# Minibinder edits against a cyanobacterial HAD-superfamily hydrolase

The target was a hydrolase of the HAD superfamily from Cyanobacteriota, and the sequence used may be a single domain of it. HAD enzymes are a large family, many of which remove phosphate groups from their substrates.

Target sequence: MLKAILFDLDGTIAHTDTIHFSIWQSWLQKYGLNIDLSFYQQNINGRHNQDFLRQWLSELSEEEIQQLSNDKEAYFREIAQDQLRPLMGLSTLLDWLRDCQLKSAVVTNAPRSNADFMLKALKLHDFWETVIVGEELPKAKPDPYPYQEALRCLNIAPDEALVFEDSPTGIYSSVGAGIFTVGISTTHSDKVLSECGAKLIIHDFSDPRLKTIGVLDNI

The site mixed greasy and charged surface. Leu2, Trp96, Leu162, Phe180 and Ile213 supplied most of the nonpolar area. Lys199 and Arg209 brought positive charge, Asp159 and Asp217 negative charge, and Gly214 left a spot with no side chain.

The binder was a 92-residue helical minibinder that met this site with helix 1 and helix 3. In the starting model, the binder's Phe8 sat against Leu2, Leu162 and Phe180 of the target, and its Met54 against Phe180 and Lys199. Glu18 and Asp53 of the binder formed salt bridges with the target's Lys199 and Arg209.

Starting design: MPEPSYFFSFLLKVQKLEEGEISAEELIEALEELAEEVGDDETVDSMIRVMIDMFGGDDERLEEKLEELSEDQRELWDEFKERAEEQRERRR

Every binding label on this page comes from computed interface scores, not from experiments, and the structures are models too. Each variant was compared with the parent, meaning the best design up to that point.

1. The edits were E3R and P4Y, neighbors at the start of helix 1. So, this variant versus the parent: it was predicted to bind tighter, and it became the new parent. Glu3 had made no steady contact with the target, while Arg3 formed a salt bridge with the target's Asp217. Pro4 had rested on Trp96 and Gly214; Tyr4 kept both and also reached Leu2, Cys100 and Leu102. The binder's Ser5 gained a side-chain H-bond to the backbone of Leu2. A likely reason is that a positive charge suits Asp217 and a large aromatic ring suits a greasy patch, but the edits came together, so neither can be credited alone.

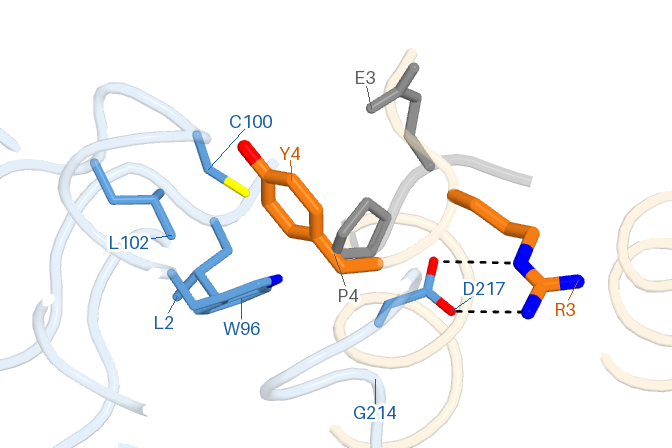
Close-up of E3R and P4Y, with the old side chains in gray, the new ones in orange and the target's Leu2, Trp96, Cys100, Leu102, Gly214 and Asp217 in blue. In every panel, a dashed line is a polar contact in that particular model; a bond that most other predictions lack is treated as absent in the text.

2. The edits were Y4M in helix 1 and V50L in helix 3. My read on this pair was a probable loss in predicted affinity, so the parent stayed. Met4 kept Trp96 and Gly214 but gave up the contacts Tyr4 had made with Leu2, Cys100 and Leu102. The H-bond from Ser5 to the backbone of Leu2 went too. At position 50, Val had touched Thr212 and Ile213, whereas Leu touched Leu200 and Ile213. The narrower reach of Met4 may have contributed, but the pair does not show which edit did the harm.

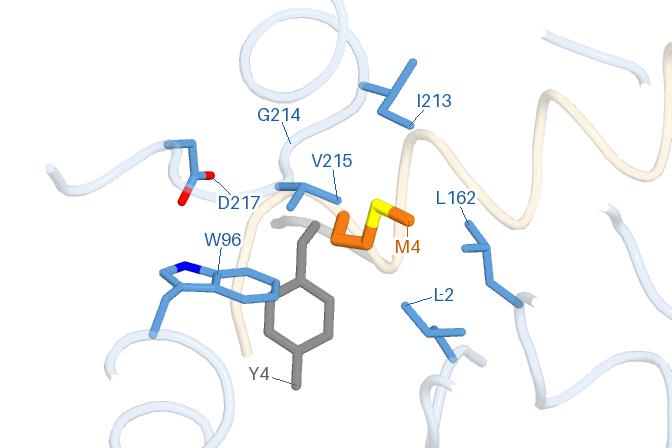
Close-up of Y4M beside the target's Leu2, Trp96, Leu162, Ile213, Gly214, Val215 and Asp217.

3. The edits were F7K in helix 1 and S46D in helix 3. The likely effect was stronger binding, by prediction, and this variant became the parent. Phe7 had leaned on Ile213 and Gly214. Lys7 kept both, and added a salt bridge with Asp217 and a side-chain H-bond to the backbone of Lys211. Asp46 stayed against Thr212, as Ser46 had. The binder's Val50 regained contact with Arg209, while Phe8 lost a contact with Glu160. Lysine plausibly fits here because its carbon chain can lie on nonpolar surface while its charge meets an acid. The share owed to S46D is unknown.

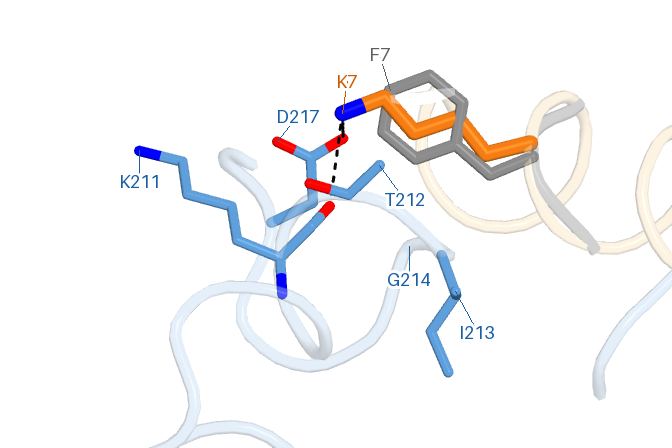
Close-up of F7K beside the target's Lys211, Thr212, Ile213, Gly214 and Asp217.

4. The edit was L27F, in helix 2. Compared with the parent, it produced looser binding in the prediction, and the parent was kept. Neither Leu27 nor Phe27 made a steady contact with the target, so any effect had to be indirect. In helix 3, Val50 lost its contact with Arg209, and Asp53 lost its salt bridge with the same residue. The binder's Met1 picked up a contact with the target's own Met1. One possible reading is that the bulkier ring disturbed the binder's own packing and shifted helix 3, but the contacts do not prove it.

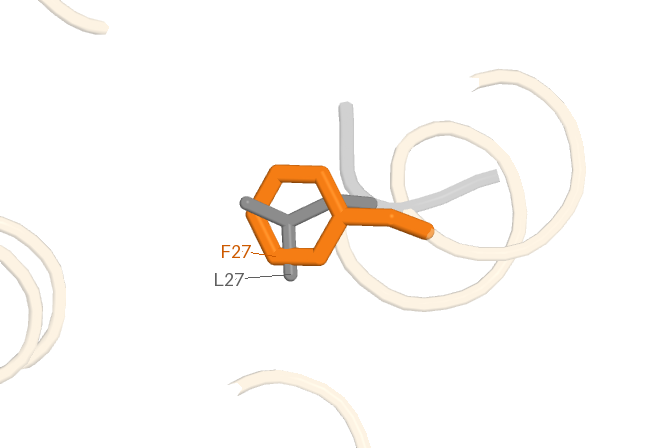
Close-up of L27F in helix 2, where no target residue is close enough to be drawn.

5. The edit was Y4Q, in helix 1. On this prediction, it would make binding no different, and the parent stayed. Gln4 held on to Trp96 and Gly214 but lost Leu2, Cys100 and Leu102. The salt bridge between the binder's Arg3 and Asp217 disappeared, as did Ser5's contact with Met1 and its H-bond to the backbone of Leu2. Losing that much without a predicted penalty suggests that these contacts were not decisive by themselves. The model does not show what made up for them.

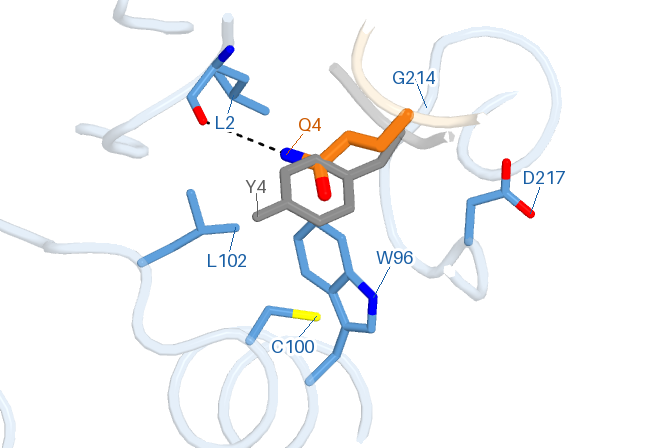
Close-up of Y4Q beside the target's Leu2, Trp96, Cys100, Leu102, Gly214 and Asp217.

6. The edit was M54Q, in helix 3. So, this variant versus the parent: it was predicted to bind far weaker, and the parent was kept. Met54 had sat against Phe180 and Lys199. Gln54 lost Phe180 and kept only a marginal contact with Lys199. Elsewhere, Asp53 lost its salt bridge with Arg209, Val50 lost contact with that residue, and Ser5 came away from Met1. Gln is about as long as Met but polar, so it was probably a poor partner for the ring of Phe180.

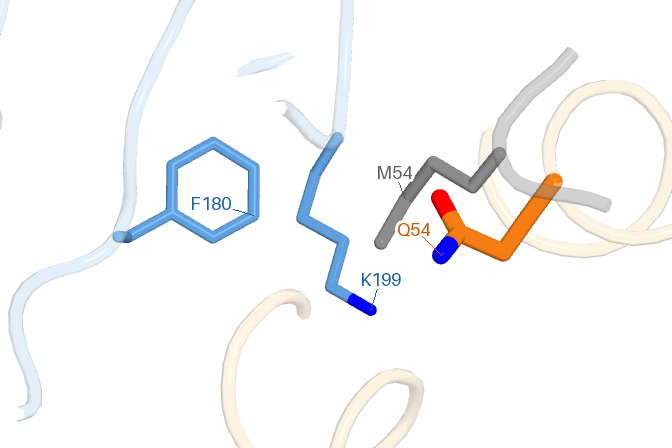
Close-up of M54Q beside the target's Phe180 and Lys199.

7. The edits were Q15W in helix 1 and D53E in helix 3. My read here was probably no real difference in predicted affinity, and the parent stayed. Gln15 had touched Lys199. Trp15 covered more of the target, reaching Gly178, Ile179 and Phe180 as well as Lys199. Glu53 kept the salt bridge that Asp53 had made with Arg209, as expected from a side chain with the same charge and one more carbon. The extra surface covered by Trp15 brought no visible benefit, though a small effect of one edit could have hidden the other's.

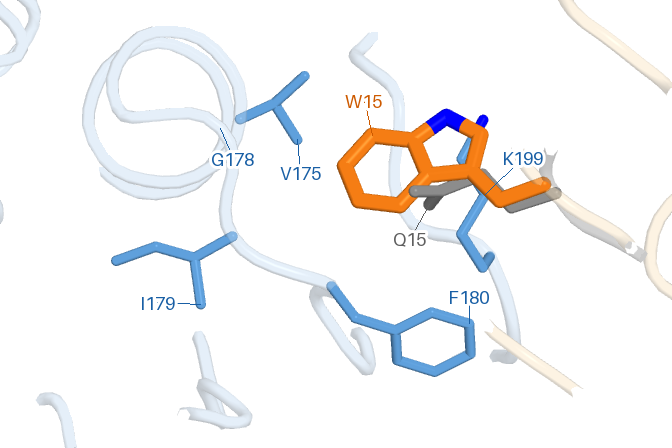
Close-up of Q15W beside the target's Val175, Gly178, Ile179, Phe180 and Lys199.

8. The edit was M54L, in helix 3. The likely effect was much weaker binding, again by prediction, and the parent was kept. Leu54 still touched Phe180 and Lys199, just as Met54 had, so the local contacts do not explain the size of the drop. Other contacts did go: Ser5 with Met1, Lys7's packing against Asp217, and Phe8 with Phe180. Leu is nonpolar like Met but shorter and branched. Taken with M54Q, this hints that the position needs both length and a nonpolar character.

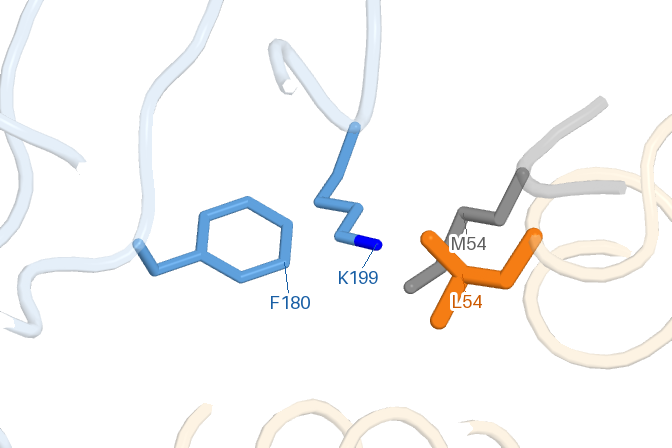
Close-up of M54L beside the target's Phe180 and Lys199.

9. The edit was L11V, in helix 1. Compared with the parent, it produced tighter predicted binding, and it became the new parent. Val11 touched the same target residues as Leu11, Phe180 and Ile213. The one recorded gain was next door in the chain, where the backbone of the binder's Phe8 formed an H-bond with the backbone of Ile213. The smaller side chain may have let helix 1 settle a little better, but that is an inference from a single new contact.

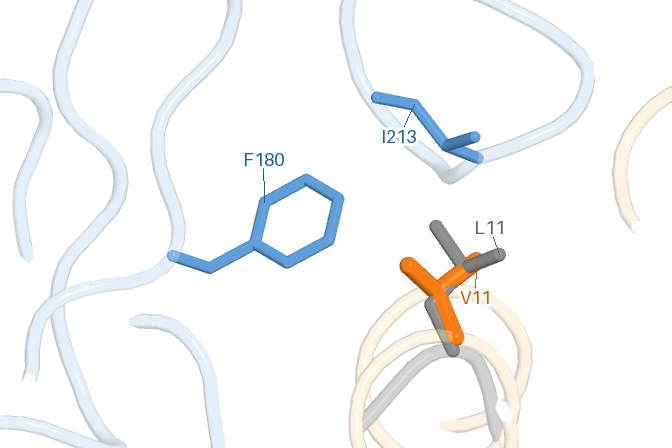
Close-up of L11V beside the target's Phe180 and Ile213.

10. The edit was Q15W, in helix 1, this time alone and on the newer parent. On this prediction, it would make binding weaker, and the parent stayed. Gln15 had rested on Phe180 and Lys199; Trp15 kept both and added Gly178 and Ile179. In exchange, Glu19 lost its salt bridge with Lys199, and Lys7 lost its contact with Ile213. A side chain as large as Trp may have crowded its neighbors, so that local gains were paid for elsewhere.

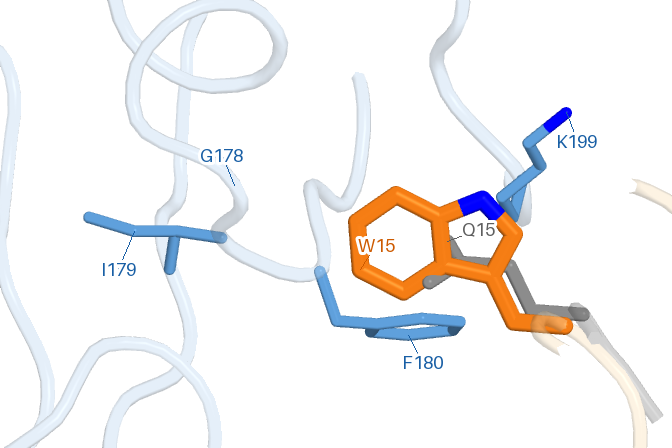
Close-up of Q15W beside the target's Gly178, Ile179, Phe180 and Lys199.

11. The edits were S5N and Q15W, both in helix 1. So, this variant versus the parent: it was predicted to bind weaker, and the parent was kept. Ser5 had touched Met1 and made a side-chain H-bond to the backbone of Leu2. Asn5 instead made one to the backbone of Gly214. Trp15 again spread over Gly178, Ile179, Phe180 and Lys199. Arg3 lost its salt bridge with Asp217, and Tyr4 lost Leu2 and Trp96. The result matched that of Q15W alone, which makes Trp15 a plausible source of the loss, but the pair does not settle what S5N added.

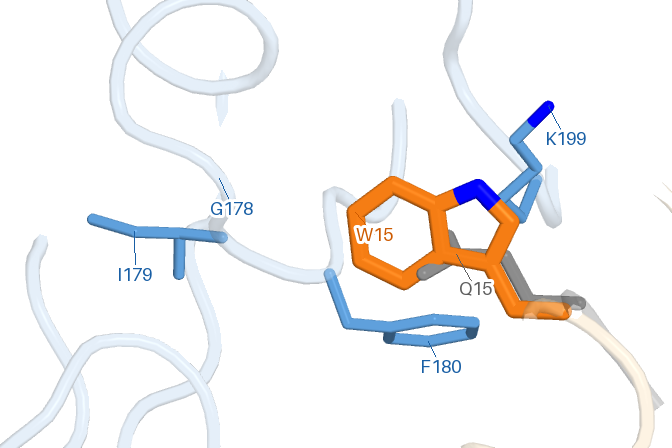
Close-up of Q15W, from the variant that also carried S5N, beside the target's Gly178, Ile179, Phe180 and Lys199.

12. The edit was F8H, in helix 1. My read was a probable loss in predicted affinity, and a large one, so the parent stayed. Phe8 had packed against Leu2, Leu162 and Phe180, and its backbone had held an H-bond with Ile213. His8 kept only Leu2 from that set, and its side chain made a new H-bond to the backbone of Asp159. His is aromatic but smaller and more polar than Phe, so it probably filled this greasy pocket poorly, and one new H-bond did not make up the difference.

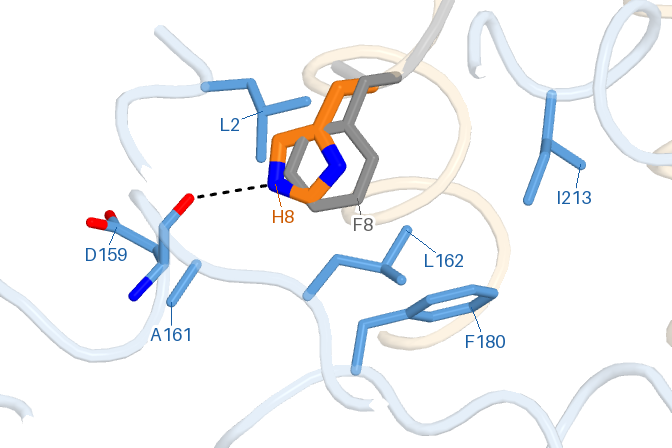
Close-up of F8H beside the target's Leu2, Asp159, Ala161, Leu162, Phe180 and Ile213.

13. The edits were S5N in helix 1 and R49L in helix 3. The likely effect was binding neither stronger nor weaker, by prediction, and the parent was kept. Asn5 exchanged Ser5's contacts with Met1 and the backbone of Leu2 for packing and a side-chain H-bond at Gly214. Lys7 gained Thr212, while Arg3 lost its salt bridge with Asp217 and Tyr4 lost Leu2 and Trp96. Position 49 made no steady contact with the target as either Arg or Leu, which fits a quiet result there.

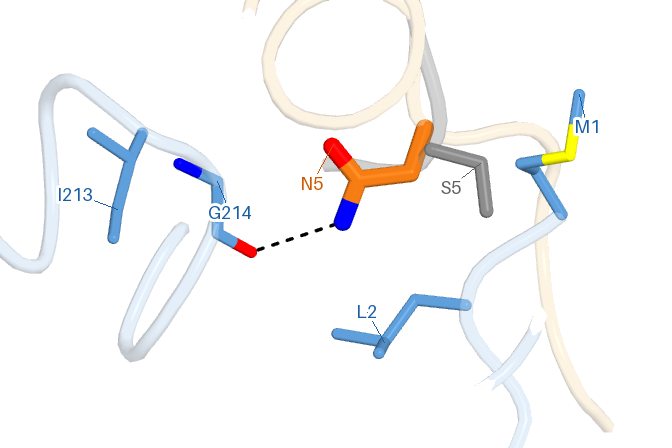
Close-up of S5N, from the variant that also carried R49L, beside the target's Met1, Leu2, Ile213 and Gly214.

14. The edit was S5N alone, in helix 1. Compared with the parent, it produced equivalent predicted binding, and the parent stayed. The contacts changed as they had alongside R49L: Asn5 moved to Gly214, Lys7 gained Thr212, and the Arg3 salt bridge and two of Tyr4's contacts were lost. Both Ser and Asn are small and polar and can form H-bonds, so one set of contacts probably stood in for the other.

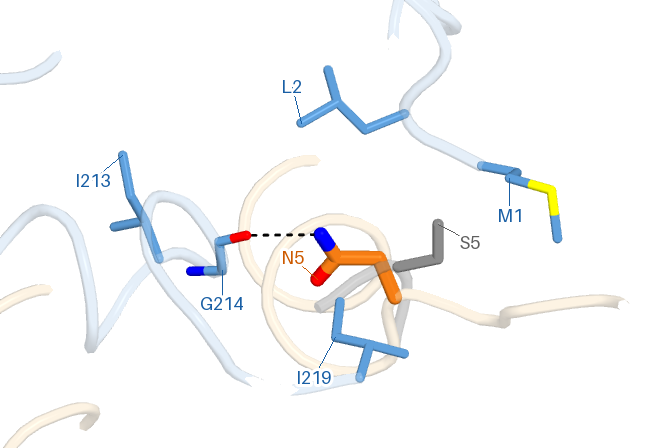
Close-up of S5N beside the target's Met1, Leu2, Ile213, Gly214 and Ile219.

15. The edits were V11L in helix 1, which restored the original residue, and D53E in helix 3. On this prediction, the pair would make binding weaker, and the parent was kept. Leu11 touched Phe180 and Ile213, as Val11 had, and Glu53 kept the salt bridge with Arg209. What went missing was the backbone H-bond between Phe8 and Ile213, along with Glu19's salt bridge with Lys199. This mirrors the gain seen with L11V, so Leu11 is a reasonable suspect, although a cost from D53E cannot be excluded.

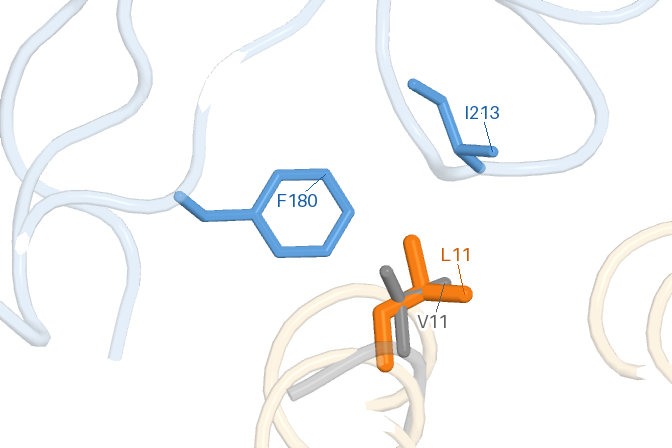
Close-up of V11L beside the target's Phe180 and Ile213.

16. The edits were Y4Q and F8V, both in helix 1. So, this variant versus the parent: it was predicted to bind far weaker, and the parent stayed. The model did not place the variant reliably on the target, so its new contacts cannot be read. Tyr4 and Phe8 had together covered much of the greasy surface, including Leu2, Trp96, Leu162 and Phe180. Y4Q alone had made no predicted difference on an earlier parent, which points toward F8V. Val is much smaller than Phe and probably left the pocket underfilled, but the two edits were not separated here.

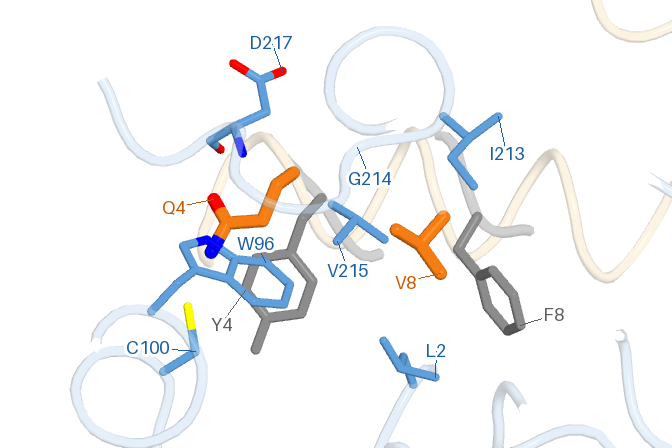
Close-up of Y4Q and F8V beside the target's Leu2, Trp96, Cys100, Ile213, Gly214, Val215 and Asp217.

17. The edit was E68D, in a loop. My read was probably no real difference in predicted affinity, and the parent was kept. Neither Glu68 nor Asp68 made a steady contact with the target. The two carry the same charge and differ by one carbon, so a neutral result is unsurprising.

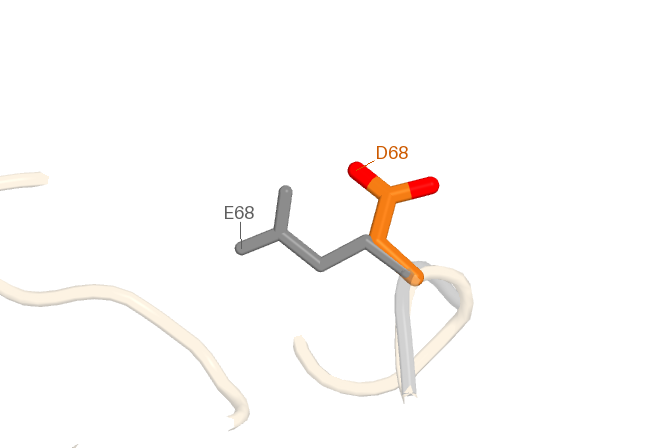
Close-up of E68D in its loop, where no target residue is close enough to be drawn.

The best design overall was therefore the L11V variant, which carried E3R, P4Y, F7K, S46D and L11V. Its predicted binding was far stronger than that of the starting design, and its modelled interface was confident.

Final design: MPRYSYKFSFVLKVQKLEEGEISAEELIEALEELAEEVGDDETVDDMIRVMIDMFGGDDERLEEKLEELSEDQRELWDEFKERAEEQRERRR

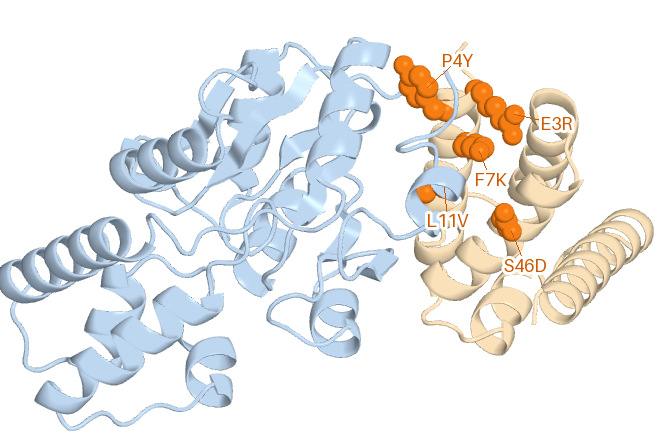
The whole final complex, with the target in pale blue, the binder in pale orange and the side chains that differ from the start as orange spheres.

**What this target wants from a binder**

The predictions favor a nonpolar core with charges placed around it. Position 8 in helix 1 should stay Phe: it fills the pocket made by Leu2, Leu162 and Phe180, His there was predicted to be far worse, and Val was part of a variant that fared just as badly. Position 54 in helix 3 should stay Met, since both polar Gln and shorter Leu brought large predicted losses. At position 11, Val looks better than Leu, which suggests that filling more space is not always useful there.

Charge should answer charge. Lys at position 7 can pair with Asp217 while lying on Ile213 and Gly214, though its gain came together with S46D. An acid at position 53 suits Arg209, and Asp or Glu keeps that salt bridge. Glu18 and Glu19 suit Lys199. Arg3 can also pair with Asp217, but that bridge was lost in variants that were predicted to bind as well as the parent, so it looks helpful at most.

Some positions are more forgiving. Ser and Asn look interchangeable at position 5. Tyr and Gln scored alike at position 4, so the wide contact made by Tyr is not clearly essential. Trp at position 15 is best avoided: it touched more of the target yet never improved the prediction. Finally, a residue far from the target is not automatically safe to change, as L27F showed, even though E68D had no visible effect.